User: The target is a DUF7344 domain-containing protein from Haladaptatus.

Target sequence: MAQHQRPSLPLSEACQILSSHYRRQLLCYLQTKDADVANLDELVTHIHKKSKRETTPEQVRILLIHTHIPKLADYGVIEFDRRNKDIRYRDGTKLEDFLELLPAHTHST

Starting nanobody, numbered sequentially along its chain: DVQLVESGGGLVQAGGSLRLSCAASGFTVSEADHYWGRQAPGKGREWVSDIWRDGDSIYYASSVKGRFTISRDNAKNTLYLQMNNLKPEDTALYYCVKADDMSGQSSGTVWGQGTQVTVSS

Backbone model:
């Protein structure tokens, strides 16, 4: 098996992507969904529940829309359809393997 | 063909008001999500306010909430930003943006050139 033939992301890009708590929570949540698709509203709710208590759902939504979703889309990790508000994980990035290597996603809830 | 043109900037005293306009052409303004951003001298770009295509999903940066109001006039194909109680820290180049319907692709994102707002103390 050709492990060096990973199709999408070198390790350095994976590390940049996974350096953010919000991006890790978004990607982990997508992997729990059938067909790896989630609506923006459900993502905001999920991530907000894992956020510090002074953070509002509106703050989470704005960070996702203007920072994290654009960054993930620029790396080809997700697609965002603004008409339907759907976020889809792109197959073949193999980023889920890197998610298993990271420590806790729970300490910021 | 797709274009956004901002106007209404200028010099104003602290505590004053300005209304910025963003005239859209080549597309129907109500069919896309839009936002205003600003860039102060020597600073990075800062998001200010969103208005989404449904006309009801409206959001503000905490630094402007309660002072600025975004709106849209579909008949004139124009977005507005009403800025009240202006402060010197609001000094910036203000620009409107048509957001991309699909992420990261050959982008439908369109930027205006901006209009300067200068608030003197």
């Amino acid at each position: 098996m050709a492990q060096h033939q990973r199709p999408s992301l070198p390790l350095s890009e994976a590390c940049q992507i996974l350096s953010s708590h919000y991006r890790r929570q978004l990607l982990c949540y997508l992997q729990t969904k059938d067909a790896d698709v989630a609506n923006l509203d459900e993502l905001v709710t999920h991530i907000h529940k894992k956020s510090k208590r002074e953070t509002t759902p509106e703050q989470v939504r704005i960070l996702l829309i203007h920072t994290h979703i654009p960054k993930l889309a620029d790396y080809g990790v997700i697609e965002f359809d603004r008409r339907n508000k759907d976020i889809r994980y792109r197959d073949g990035t193999k980023l889920e393997d890197f998610l298993e290597l990271l420590p806790a996603h729970t300490h910021s809830t | 063909d797709v274009q956004l043109v901002e106007s209404g900037g200028g010099l104003v005293q602290a505590g004053g008001s300005l209304r910025l306009s963003c005239a859209a052409s080549g597309f129907t303004v109500s069919e896309a999500d839009h936002y205003w951003g600003r860039q102060a001298p020597g600073k990075g770009r800062e998001w200010v306010s969103d208005i989404w295509r449904d006309g009801d999903s409206i959001y503000y940066a905490s630094s402007v909430k309660g002072r600025f109001t975004i709106s849209r006039d579909n008949a004139k194909n124009t977005l507005y930003l009403q800025m009240n109680n202006l402060k010197p820290e609001d000094t910036a180049l203000y620009y409107c943006v048509k957001a991309d319907d699909m992420s990261g692709q050959s982008s439908g994102t369109v930027w205006g050139q901006g209009t300067q707002v200068t608030v003197s103390s």

All structures and effects of sequence changes are inferred from computational predictions, not measured.

Describe the change in predicted affinity resulting from A99E and D101T in the binder.

Expert: Predicted affinity falls sharply. In the starting design, our template, both CDR3 residues face the target: Ala99 rests against its Arg82, while Asp101 forms a backbone hydrogen bond with Arg82 and a salt bridge with Arg83. The variant cannot be placed reliably. Glutamate may crowd the site, and threonine lacks the charge for a salt bridge, so either could be responsible.

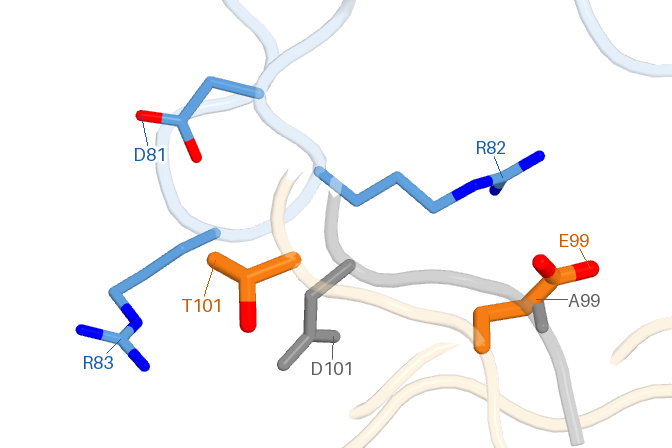
A99E and D101T, with old side chains gray, new ones orange, and target Asp81, Arg82 and Arg83 blue. Throughout, dashed lines are the polar contacts of just the one model drawn; only those that persist from model to model count as bonds in the text.

User: Would the D100P variant bind less well than the template?

Expert: Yes, it is predicted to bind far less well. Binder Asp100 only grazes target Arg82, so its contacts do not explain the loss. Proline restricts the backbone and may disturb this version of CDR3.

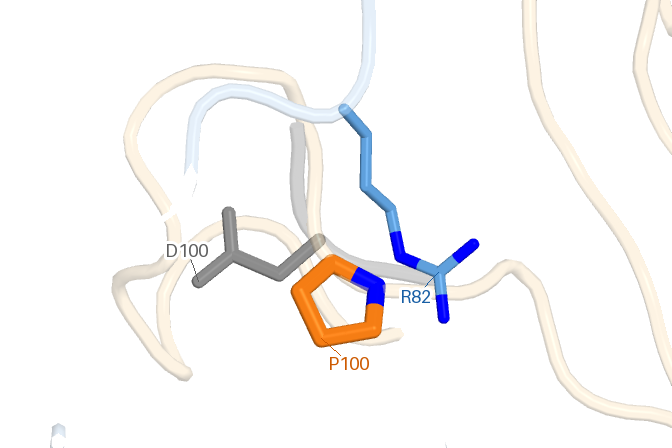
D100P overlaid on the template's pose, beside target Arg82.

User: Compared with the template, does the version with E31A and D33W have improved binding?

Expert: No, predicted binding declines steeply. In CDR1, Glu31 has no consistent target contact, but Asp33 forms a salt bridge with target Arg82. Replacing that acid with a bulky, neutral ring is the likelier cause, though the substitutions are not tested separately.

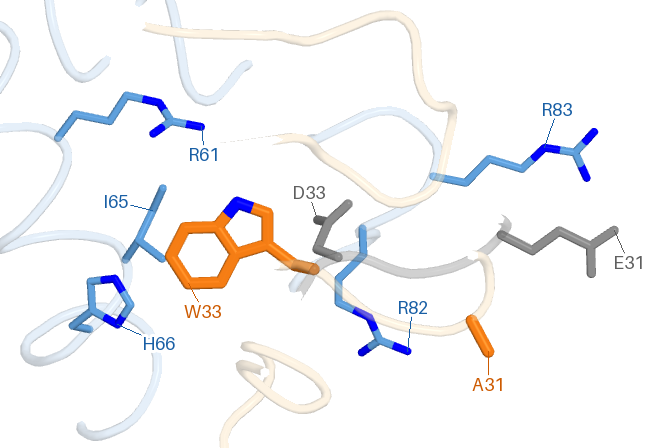
E31A and D33W with target Arg61, Ile65, His66, Arg82 and Arg83.

User: Judge the variant with Y35P and D100L: does binding drop?

Expert: Yes, modelled binding drops heavily. Binder Tyr35 lies against target His66, while binder Asp100 is peripheral. Proline removes the aromatic ring and may distort the nanobody's backbone, but leucine's share in the loss is unknown.

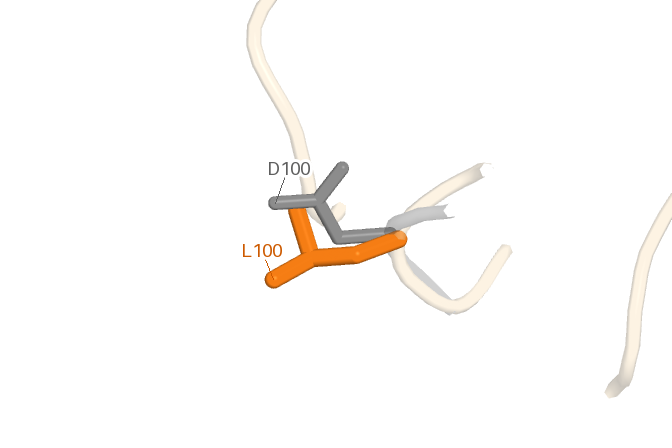
D100L superimposed on the template's pose.

User: What's the likely effect of M102G with G108P?

Expert: Likely a large loss in predicted binding. Binder Met102 leans on target Asp81, and binder Gly108 has no regular partner. Glycine at 102 removes a packing side chain, and both substitutions alter backbone flexibility, which could reshape CDR3.

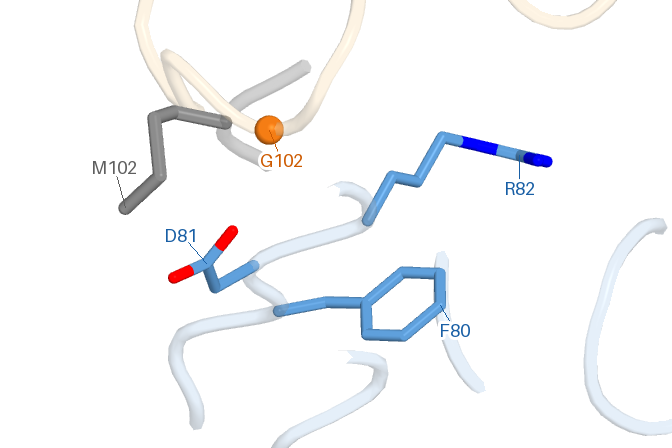
M102G on the template's pose, with target Phe80, Asp81 and Arg82.

User: Does R53W with D100G damage the interface?

Expert: Yes, binding is expected to suffer badly. Binder Arg53, in CDR2, rests against target Arg83, while binder Asp100 only brushes target Arg82. A rigid tryptophan ring may not fit where the flexible arginine does, and glycine may loosen CDR3. The loss cannot be assigned to either substitution alone.

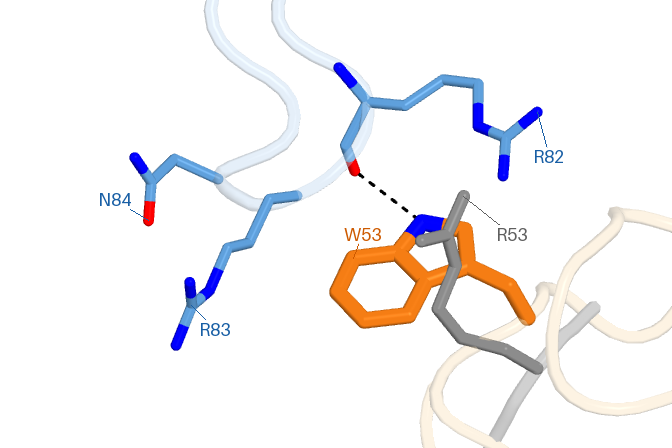
R53W with target Arg82, Arg83 and Asn84.

User: Describe the change in predicted affinity resulting from D101W and S103R.

Expert: Predicted affinity falls a long way. Binder Asp101 and Ser103 make backbone hydrogen bonds to target Arg82 and Phe80, respectively. Bulky replacements may obstruct that close approach, and they also make the loop more positive beside the target's arginines.

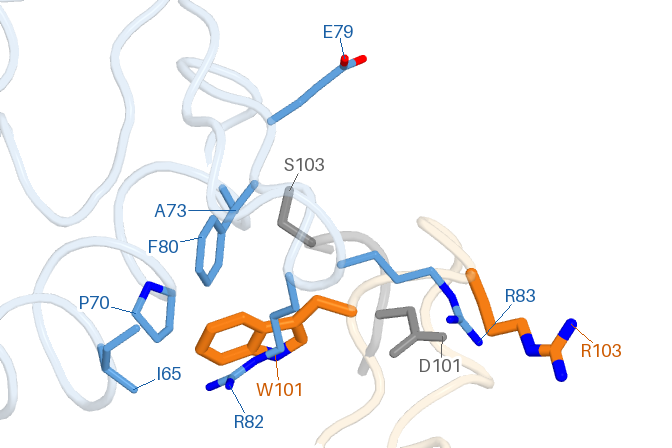
D101W and S103R on the template's pose, with target Ile65, Pro70, Ala73, Glu79, Phe80, Arg82 and Arg83.

User: Would the variant with Y59W and S103T bind less well than the template?

Expert: No, it is predicted to bind better, and this variant becomes the template. In CDR2, Trp59 keeps tyrosine's contacts with Glu58 and Arg61 on a target helix but gives up Ile62. Binder Thr103 retains the backbone bond to target Phe80 and now also packs against it, plausibly through its extra methyl group. Either substitution, or both, could supply the gain.

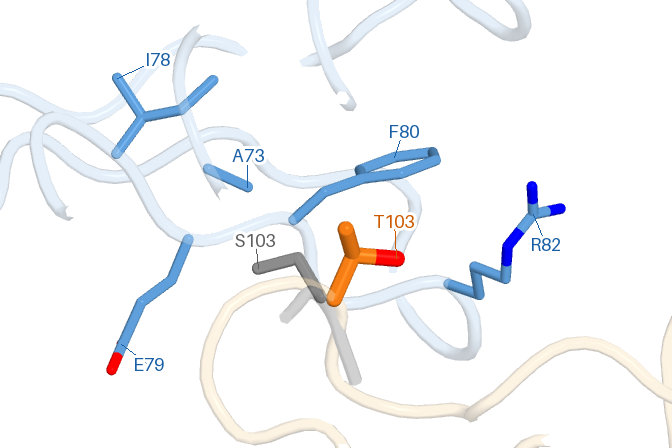
S103T with target Ala73, Ile78, Glu79, Phe80 and Arg82.

User: Compared with the template, does D50G improve binding?

Expert: No, predicted binding declines greatly. Asp50 in CDR2 touches target His66 and hydrogen-bonds to it. Glycine has no side chain to do either and probably leaves a gap.

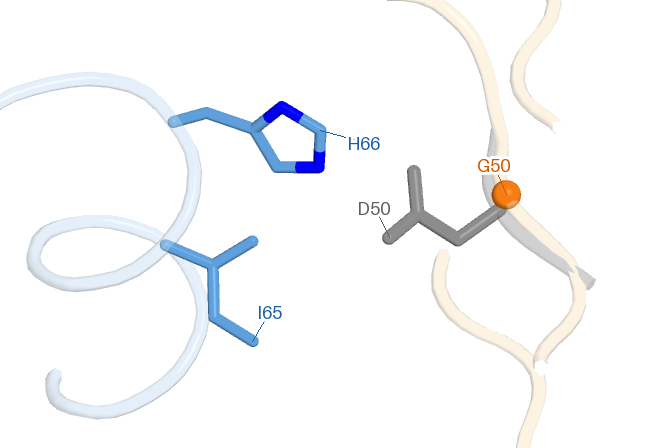
D50G overlaid on the template's pose, near target Ile65 and His66.

User: Judge the D50Y variant: does binding drop?

Expert: Yes, computed binding drops sharply. Tyrosine can form hydrogen bonds, but is probably too long to meet target His66 as aspartate does. Together with the glycine result, this suggests a need for a precisely placed polar group.

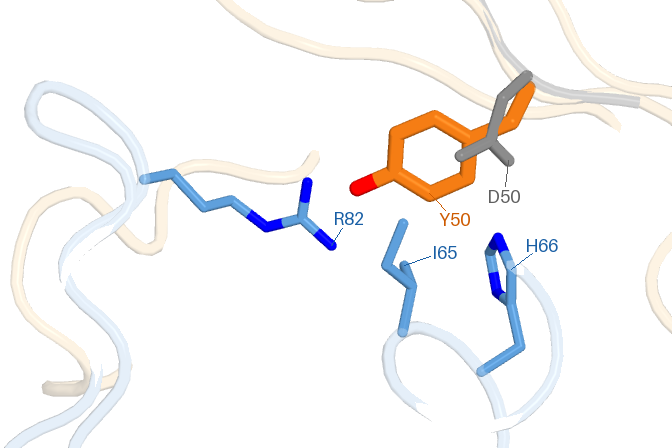
D50Y on the template's pose, with target Ile65, His66 and Arg82.

User: What's the likely effect of W59Y with G104F?

Expert: Likely a loss in predicted binding. Binder Tyr59 regains target Ile62. Where binder Gly104 only skims target Ala73, Ile78 and Arg90, Phe104 lies against Gly76, Glu79 and Arg90. Elsewhere, binder Trp52 loses touch with target Leu40. That loss or the smaller ring at 59 may outweigh the new contacts.

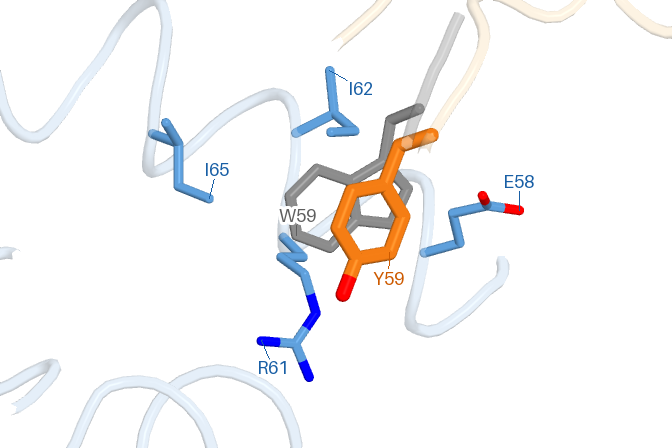
W59Y with target Glu58, Arg61, Ile62 and Ile65.

User: Does D100P with G104F damage the interface?

Expert: No, it is predicted to benefit binding, and both substitutions join the template. Binder Phe104 again covers target Gly76, Glu79 and Arg90, while Pro100, like aspartate, scarcely reaches Arg82. The added ring is a plausible source of the gain, though it is not isolated. Proline is costly in the starting design, so its effect appears to depend on the surrounding sequence.

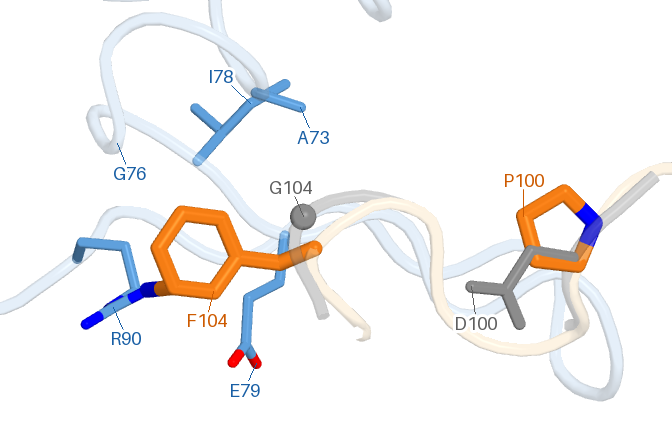
D100P and G104F with target Ala73, Gly76, Ile78, Glu79 and Arg90.

User: Describe the change in predicted affinity resulting from W59Y alone.

Expert: Predicted affinity falls. Tyrosine touches target Ile62 as well as Glu58 and Arg61, yet tryptophan is preferred. Its broader ring may cover the long glutamate and arginine side chains better, so reaching more residues need not mean a better fit.

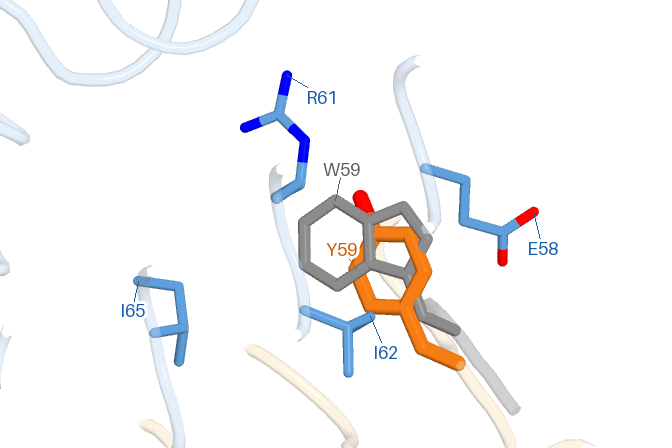
W59Y beside target Glu58, Arg61, Ile62 and Ile65.

User: Would the variant with W59Y and A99S bind less well than the template?

Expert: Yes, far less well in the prediction, with no dependable bound arrangement. W59Y alone costs less, which implicates A99S. Binder Ala99 sits against target Arg82, where an added hydroxyl may lack room or a partner.

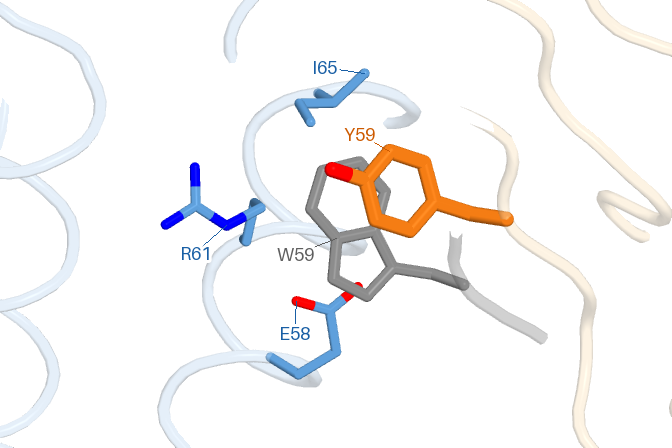
W59Y with target Glu58, Arg61 and Ile65.

User: Compared with the template, does T103V improve binding?

Expert: Yes, predicted binding improves greatly, making this the template. Valine keeps threonine's backbone bond and packing with target Phe80, and trades contact with Ala73 for Arg82. Swapping a hydroxyl for a methyl preserves the branched shape and probably suits the nonpolar Phe80 better. Binder Trp52 also gains target Arg82, and Phe104 gains Ile78, although binder Arg53 now approaches the similarly charged Arg82.

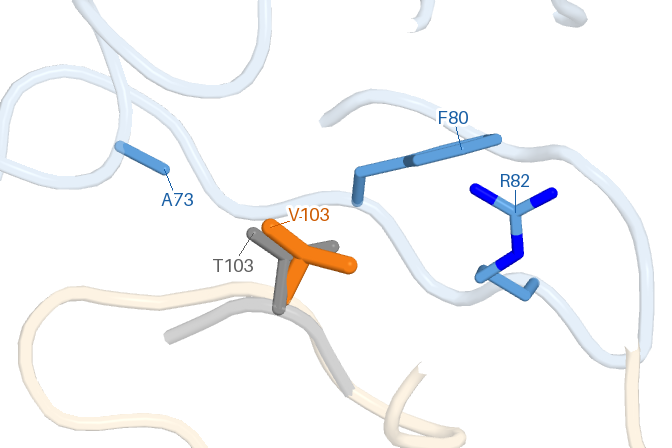
T103V with target Ala73, Phe80 and Arg82.

User: Judge the variant with D50N and F104L: does binding drop?

Expert: Yes, modelled binding drops steeply. Asparagine resembles binder Asp50 in size but loses its charge, which may weaken the bond to target His66. Leucine lacks the flat ring that Phe104 spreads over target Gly76, Ile78, Glu79 and Arg90. Their contributions cannot be separated.

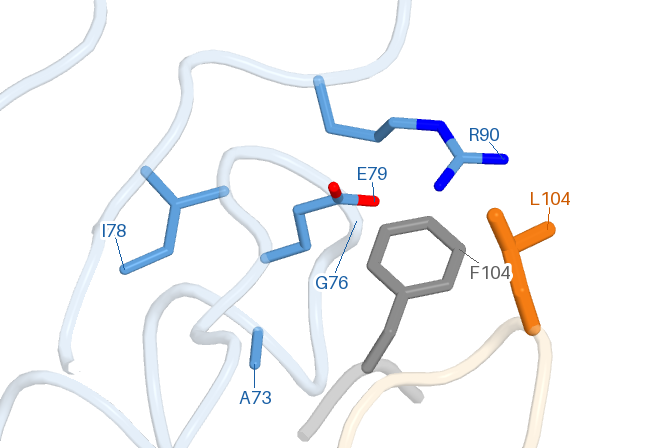
F104L on the template's pose, with target Ala73, Gly76, Ile78, Glu79 and Arg90.

User: Which design ranks highest overall?

Expert: The one carrying Y59W, D100P, S103V and G104F relative to the start. It has a confidently modelled interface and is predicted to bind far better than the starting nanobody.

Final sequence: DVQLVESGGGLVQAGGSLRLSCAASGFTVSEADHYWGRQAPGKGREWVSDIWRDGDSIWYASSVKGRFTISRDNAKNTLYLQMNNLKPEDTALYYCVKAPDMVFQSSGTVWGQGTQVTVSS

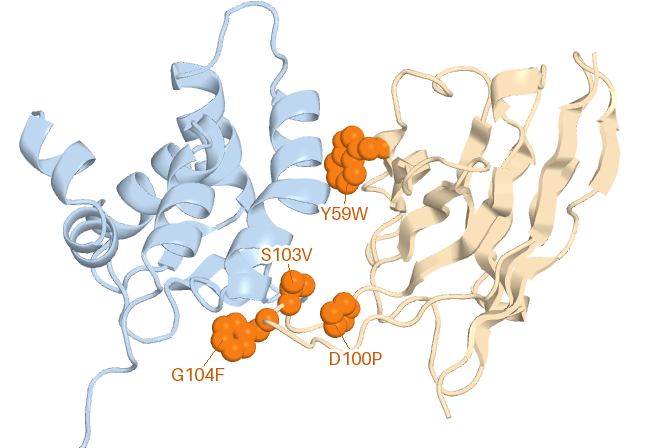
The final complex, with the target pale blue, the binder pale orange and side chains that differ from the start as orange spheres.

User: What does this target want from a binder?

Expert: The predictions favor a CDR3 that pairs backbone to backbone with the target: binder Asp101 with target Arg82, Val103 with Phe80, and Gln105 with Ala73. A compact, nonpolar side chain suits binder position 103, and the best design combines it with a small alanine at 99, methionine at 102 and an aromatic ring at 104.

On the target's helical surface, they favor binder Trp59 against Glu58 and Arg61, and binder Asp50, Tyr35 and Trp47 around His66. Binder Trp52 adds broad packing, while Asp33 and Lys65 form salt bridges with target Arg82 and Glu58, respectively.

They disfavor removing or greatly enlarging the side chain at binder position 50. Paired substitutions also caution against losing the acids at 33 and 101, putting polar groups at 99, or placing a long, positive residue at 103. Proline at 100 appears acceptable only with a suitable surrounding sequence.